Researcher: The target is a nucleotidyltransferase domain-containing protein from Fodinibius, possibly just one domain of it, and the binder is an 85-residue minibinder.

Target sequence: MKTGTKKEIQKVLRDFFSDKEQVIFVYLFGSIVDKKVFRDIDVAVYMKDIPDIISQGKLQAQLDNLLDKNVDLVLLNRLPTKNPAFAYEIMTKGELLQNKDQSIHTKYKSRVFSYYFDTAYLREQFEDAFKMRMKTQKFGERNYG

Starting binder: NNSYILKQVLIIDKEKVPYLRSYLRKKAKKGEILKYKIIMETPYGSDSMEGENMSEEDVDRLDRKAYRLLKDADTLTLYIELEMV

In silico complex, binder last:
Amino acid sequence: MKTGTKKEIQKVLRDFFSDKEQVIFVYLFGSIVDKKVFRDIDVAVYMKDIPDIISQGKLQAQLDNLLDKNVDLVLLNRLPTKNPAFAYEIMTKGELLQNKDQSIHTKYKSRVFSYYFDTAYLREQFEDAFKMRMKTQKFGERNYG
Amino acid sequence: NNSYILKQVLIIDKEKVPYLRSYLRKKAKKGEILKYKIIMETPYGSDSMEGENMSEEDVDRLDRKAYRLLKDADTLTLYIELEMV
């Protein structure tokens, strides 16, 4: 099997996840989505129950063997609170590969957007403070924006 | 806010050691394990590891320790605490 093309990888992943009852929806993200040439396959999964280290490690090992490539597995379940910007990036720039429960998926996206925009003020304050520091730099400094 | 503590107690047999290795190696390769404390126990012996910035070599060492313990016991109890990025 050629596992080098995006379409072949998508099919293999859909088939692999189709019978995993614990996996509710799956995203592809990163270079496989953004670029013609990619080395790693970035996969994000939402699971019915949050997996322990062994369960997650099993999925990673199975995916590596299946695709004969480095597969980076990201767990979506708690990502909206742990890294809202990353969760938002996956939901907006990633590619939904499989979705077994539309209600769960819709609620998850709502949580991602809520947490992202609820924390946007803090991200804007950081960016504004950084811009202000650069703008107020004396001699040899330039107003950059 | 960008790091968290993961604590788990797991029962590991020989079949699960590769899965433990796979999880830890992926995280270590990306520099995501800032601190680790790991204890493995059987009725016949125990071993442990701790450190910072877990490397792939550290994972290989853990792997060898796990198989050594599983020569004498069917399972080991893993106590694992990780500080993750």

Where is the site?

Modeller: It centres on the target helix running from Ile53 to Asp64, with neighbouring loop and strand residues and Lys82. The binder meets it mainly with its first strand and first helix. All structures and outcomes here are computed predictions, not laboratory measurements.

Researcher: The first trial is Arg21Tyr + Ser22Val + Tyr23Phe, in the binder's first helix. Arg21 has no lasting contact, Ser22 grazes target Gly57, Gln60 and Ala61, and Tyr23 rests against target Ile53 and Gln56. What happens?

Modeller: Predicted affinity decreases sharply, and the binder has no reliable placement. No single mutation can be blamed.

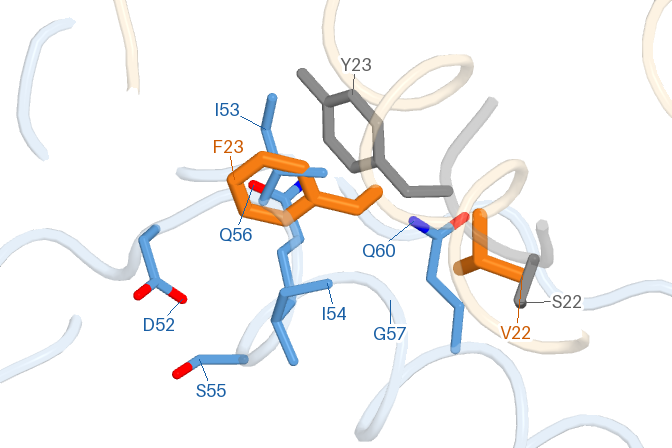
Ser22Val + Tyr23Phe overlaid on the earlier pose near target Ile53, Gln56 and Gln60, with old side chains gray, new ones orange and target residues blue. Only one of the repeated predictions is pictured each time, with dashes for its possible hydrogen bonds; the text goes by what most predictions agree on, which may be fewer bonds.

Researcher: What about Asn1Leu + Tyr23Gln? Asn1, in a loop, holds no contact, while Tyr23 meets target Ile53 and Gln56.

Modeller: It is far inferior by the score, with no dependable pose. Polar glutamine may cover Ile53 poorly, though its effect is not isolated.

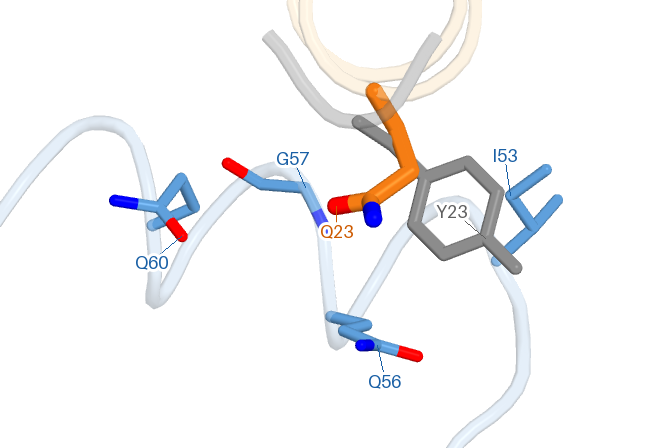
Tyr23Gln beside target Ile53 and Gln56.

Researcher: Lys29, further along the helix, has no steady partner. How does Lys29Arg fare?

Modeller: Predicted affinity is essentially unchanged, so lysine stays. Arginine keeps the charge and only brushes target Asn70.

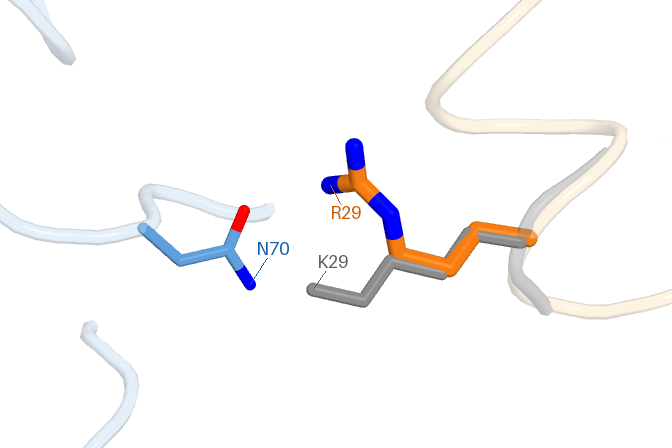
Lys29Arg near target Asn70.

Researcher: Helix residue Tyr19 lies against target Ile54 and Lys58. What does Tyr19Lys do?

Modeller: It brings a large decrease in predicted affinity and leaves the pose uncertain. A positive charge beside Lys58 is probably repelled.

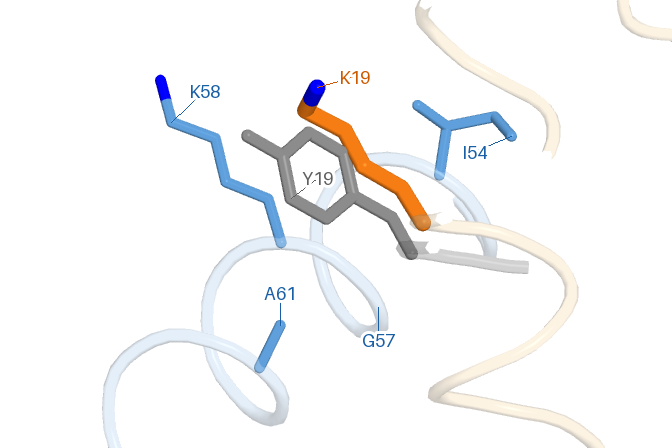
Tyr19Lys with target Ile54 and Lys58.

Researcher: And Tyr19Ile, replacing that same ring?

Modeller: That is inferior by the score. The pose shifts, with Ile19 touching target Ile54, Gly57 and Lys58, and binder Asn2 reaching target Asn83. A short, branched side chain may fit this surface less well than the ring.

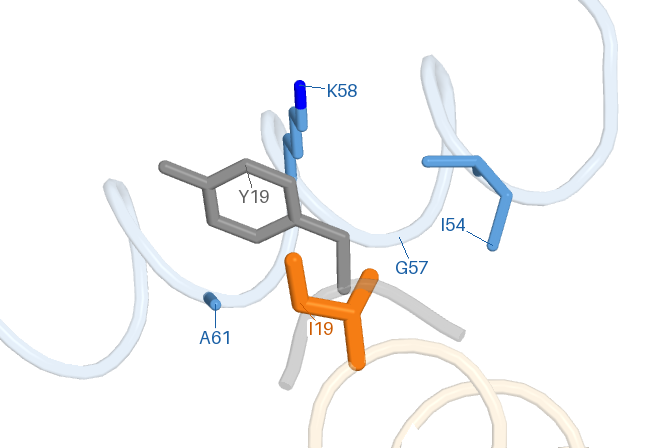
Tyr19Ile with target Ile54, Gly57 and Lys58.

Researcher: Next is Leu6Ile + Lys26Glu. Leu6, on the first strand, touches target Ile53. Helix residue Lys26 leans on target Gln60, forms a salt bridge with Asp64, and hydrogen-bonds to Asn70 and the Val71 backbone.

Modeller: Predicted affinity decreases steeply, and no trustworthy pose emerges. Glutamate would face a like charge at Asp64 and cannot donate those hydrogen bonds, although Leu6Ile may contribute too.

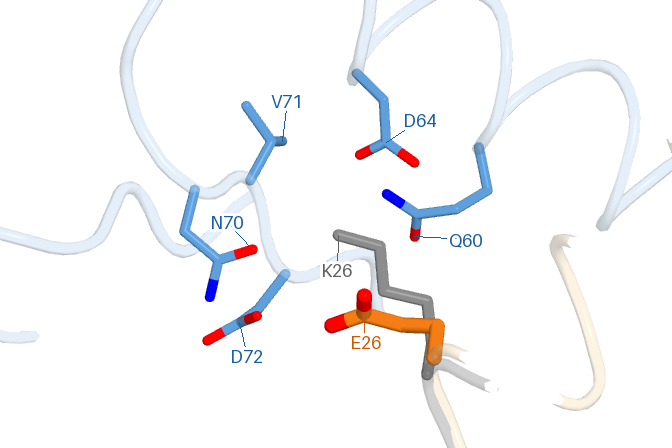
Lys26Glu among target Asp64, Asn70 and Val71.

Researcher: How about Leu20Phe + Lys26Pro? Leu20, also in the helix, touches target Ile54, and Lys26 holds that polar network.

Modeller: The pair is far inferior by the score and lacks a settled pose. Proline removes the charge and may distort the helix, while phenylalanine could crowd Ile54.

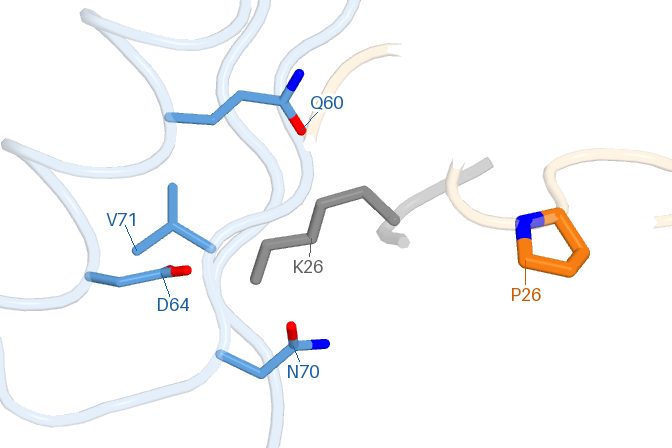
Lys26Pro overlaid on the earlier pose near target Asp64, Asn70 and Val71.

Researcher: Take Ser22Thr, where serine only skims target Gly57, Gln60 and Ala61.

Modeller: Predicted affinity increases, making this the best design so far. Thr22 settles against Gln60 and Ala61, and binder Leu10 gains contact with target Ile53. The added methyl group probably fills a small gap while the hydroxyl is preserved.

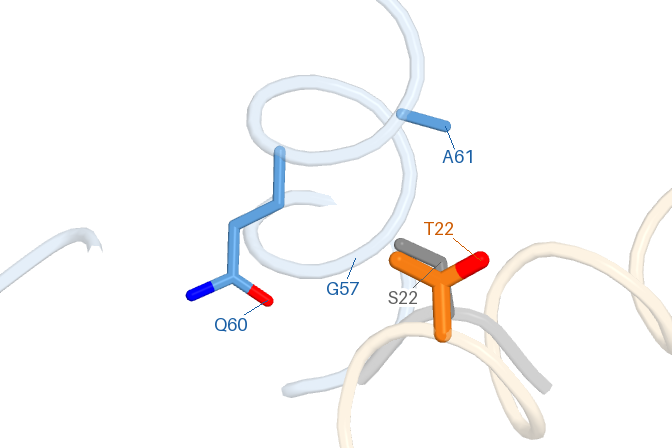
Ser22Thr with target Gly57, Gln60 and Ala61.

Researcher: On that design, what does Tyr19Leu + Lys26Arg give? Tyr19 now spans target Ile54, Gly57, Lys58 and Ala61, and Lys26 keeps its network around Asp64.

Modeller: A decrease in predicted affinity. Arg26 retains the network and adds a salt bridge to target Asp72, but Leu19 reaches only Ile54 and Lys58. Binder Leu10 and Leu20 also lose target Ile53 and Ile54, respectively. The lost packing may outweigh the new bridge, though either mutation could be responsible.

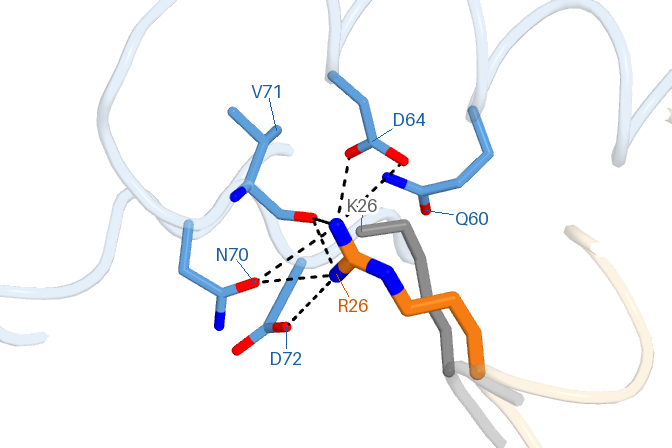
Lys26Arg with target Asp64, Asn70 and Asp72.

Researcher: Now Asn2Lys + Leu6Gln + Lys26Met. Loop residue Asn2 grazes target Lys82, Leu6 meets Ile53, and Lys26 pairs with Asp64 and bonds to Asn70 and Val71.

Modeller: By the score it is much inferior. Lys2 finds no partner, Gln6 still touches Ile53, and Met26 keeps only Gln60. Binder Lys30 loses its salt bridge to target Asp72, and Leu10 and Leu20 slip off the target isoleucines. Methionine's lack of a charged tip is a plausible cause, but not an isolated one.

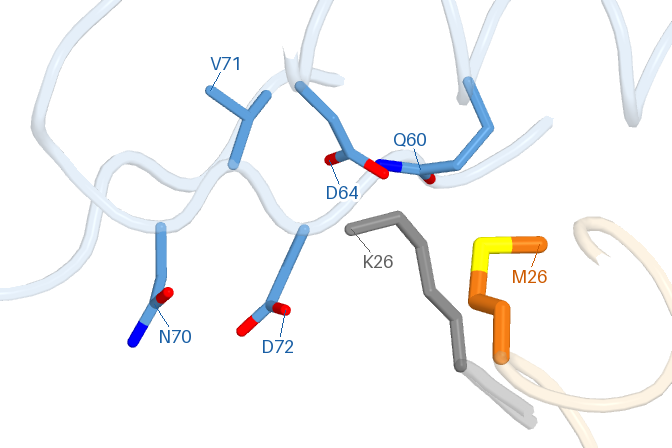
Lys26Met with target Gln60, Asp64 and Asp72.

Researcher: What of Tyr23Ile, replacing the ring against target Ile53 and Gln56?

Modeller: Predicted affinity holds about level, so tyrosine stays. Ile23 keeps both contacts and adds Gly57, while binder Leu6, Leu10 and Ile80 lose Ile53. A nonpolar side chain seems able to serve here without a ring.

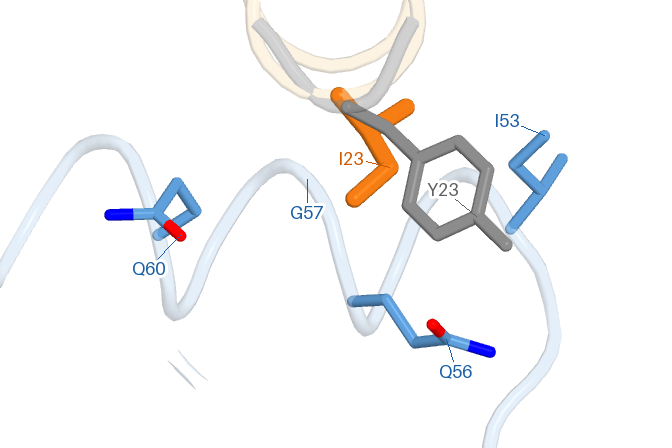
Tyr23Ile with target Ile53, Gln56 and Gly57.

Researcher: And Tyr19Asp, where tyrosine covers target Ile54, Gly57, Lys58 and Ala61?

Modeller: The score barely moves, and the mutation is not kept. Asp19 touches only Ile54 and Lys58. Attraction to Lys58 may offset the lost coverage, which would fit the poorer results with lysine and isoleucine, although no salt bridge is predicted.

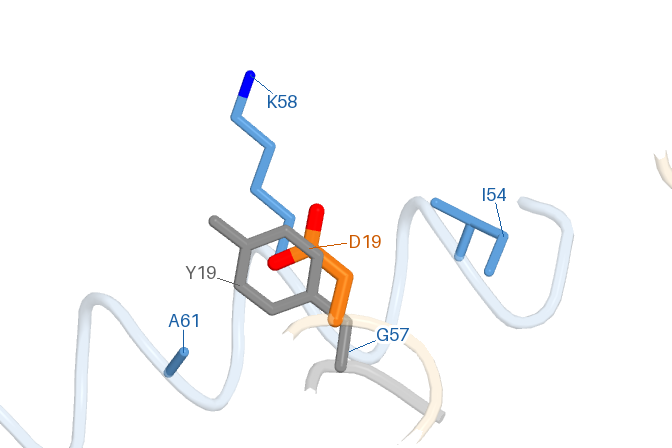
Tyr19Asp with target Ile54 and Lys58.

Researcher: How does Tyr23Glu do, at the position facing target Ile53 and Gln56?

Modeller: Predicted affinity decreases greatly, with no convincing pose. Burying a charge against Ile53 is probably costly, consistent with isoleucine being tolerated here.

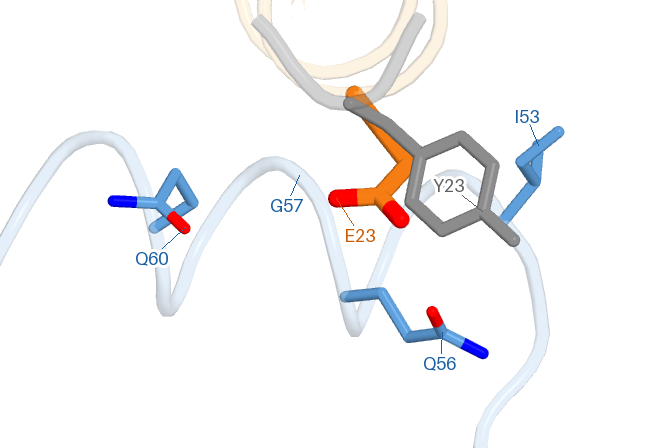
Tyr23Glu with target Ile53 and Gln56.

Researcher: Consider Tyr4His + Lys27Ser + Lys30Arg. Strand residue Tyr4 rests on target Lys82. In the helix, Lys27 brushes target Leu73 and Lys30 pairs with Asp72.

Modeller: It is about even by the score and is set aside. His4 still meets Lys82, Arg30 keeps the salt bridge, and Ser27 has no lasting contact. Preserving a ring and a positive charge apparently suffices.

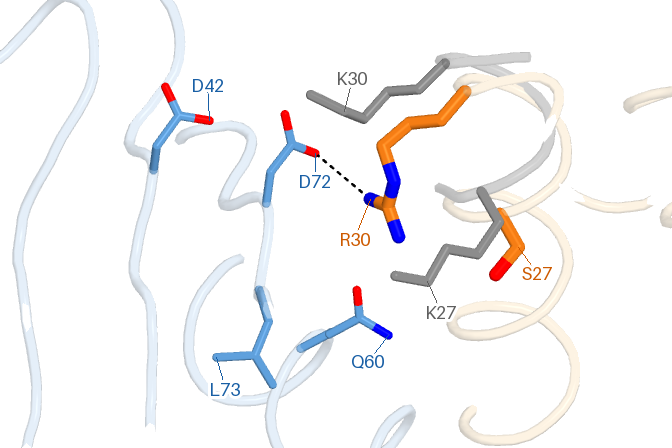
Lys30Arg + Lys27Ser near target Asp72 and Leu73.

Researcher: What about Lys16Glu + Tyr23Phe + Lys29Arg? Helix residue Lys16 touches target Ile54, Tyr23 meets Ile53 and Gln56, and Lys29 has no regular partner.

Modeller: This is superior by the score and becomes the best design so far. Glu16 and Phe23 keep the old contacts, and Arg29 grazes target Asn70. Phenylalanine may suit the nonpolar Ile53, and glutamate the positive Lys58 in the vicinity. Lys29Arg alone made little difference earlier, but the credit cannot be assigned.

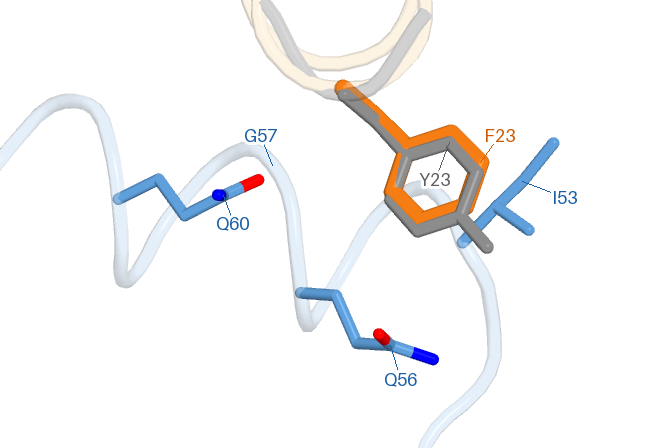
Tyr23Phe with target Ile53 and Gln56.

Researcher: From there comes Arg25Leu + Arg29Lys. Arg25 has no steady contact, and Arg29 just reaches target Asn70.

Modeller: Predicted affinity stays much the same, so both arginines remain. Neither new residue engages the target, suggesting these helix positions are peripheral. Binder Tyr4 loses a hydrogen bond to target Lys82, and Leu20 loses Ile53, at no evident cost.

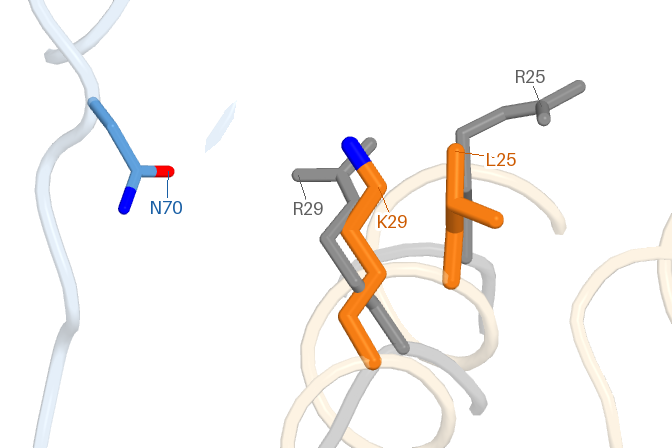
Arg29Lys + Arg25Leu near target Asn70.

Researcher: Thr22 sits against target Gln60 and Ala61. What does Thr22Val do?

Modeller: Predicted affinity decreases markedly. Val22 touches the same residues and binder Gln8 gains target Ile53, but Leu20 loses Ile53 and Ile54, and Tyr4 loses its hydrogen bond to Lys82. Valine is shaped like threonine, so the hydroxyl probably matters, though the contacts do not show how. This may also bear on the first trial, which included Val22.

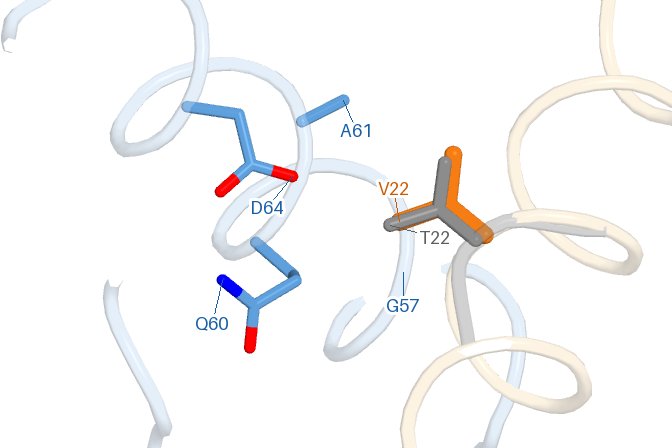
Thr22Val with target Gln60 and Ala61.

Researcher: And Tyr19Trp + Leu20Tyr + Thr22Ser? Tyr19 spans the target helix from Ile54 to Ala61, Leu20 touches Ile53 and Ile54, and Thr22 meets Gln60 and Ala61.

Modeller: The variant is far inferior by the score, without a reliable placement. The larger rings may crowd the target helix, and serine gives up the methyl that helped earlier.

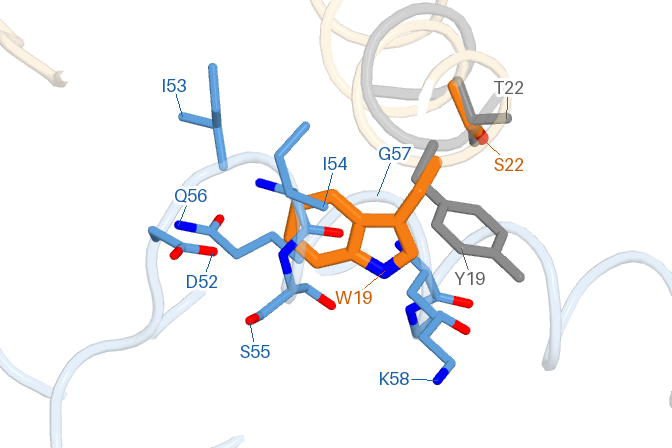
Tyr19Trp + Thr22Ser overlaid on the earlier pose near target Ile54, Gly57 and Lys58.

Researcher: What happens with Glu57Asp + Tyr79Thr? Binder Glu57 is in the second helix and Tyr79 in the fourth strand, neither in steady contact with the target.

Modeller: Predicted affinity increases, and both mutations are kept. Neither new residue engages the target, while Tyr4's hydrogen bond to Lys82 and Leu20's contact with Ile53 disappear. The contacts do not explain the gain.

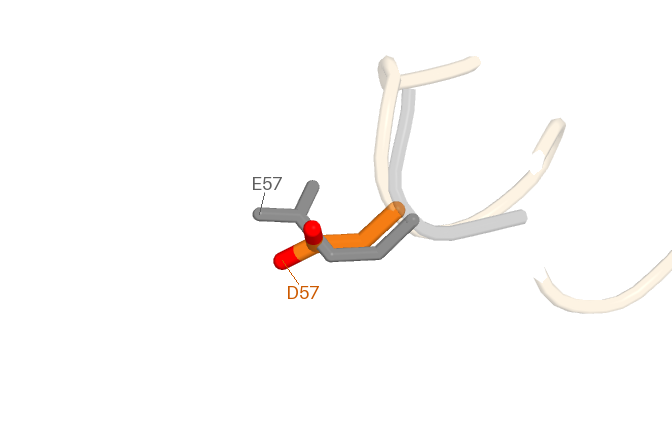
Glu57Asp, with no target residue close enough to be drawn.

Researcher: Which design is best overall?

Modeller: That last one, carrying Lys16Glu + Ser22Thr + Tyr23Phe + Lys29Arg + Glu57Asp + Tyr79Thr. It is far superior to the start by the score, and its interface is predicted with confidence.

Final binder: NNSYILKQVLIIDKEEVPYLRTFLRKKARKGEILKYKIIMETPYGSDSMEGENMSEDDVDRLDRKAYRLLKDADTLTLTIELEMV

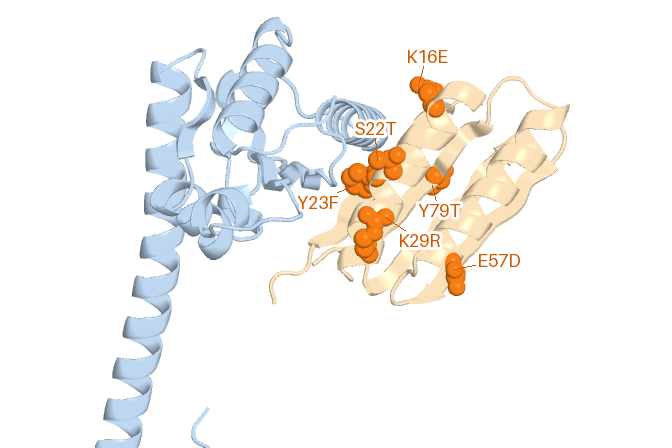
The final complex, with the target pale blue, the binder pale orange and side chains that differ from the start as orange spheres.

Researcher: So what does this target want from a binder?

Modeller: The predictions favor largely nonpolar cover for target Ile53 and Ile54, supplied by binder Leu6, Leu10, Ile12, Leu20, Phe23 and Ile80. Binder Gln8 hydrogen-bonds to the Ile53 backbone, Glu16 lies against Ile54, and a ring at position 4 meets target Lys82.

Along the binder's helix, they favor tyrosine or aspartate at 19, threonine at 22, and a hydrophobic side chain at 23. Lysine at 26 serves target Asp64, Asn70 and Val71, and a positive charge at 30 pairs with target Asp72.

They disfavor lysine or isoleucine at 19, valine at 22 and glutamate at 23. Removing the positive charge at 26 or placing a ring at 20 also looks risky, though those changes appear only alongside other mutations.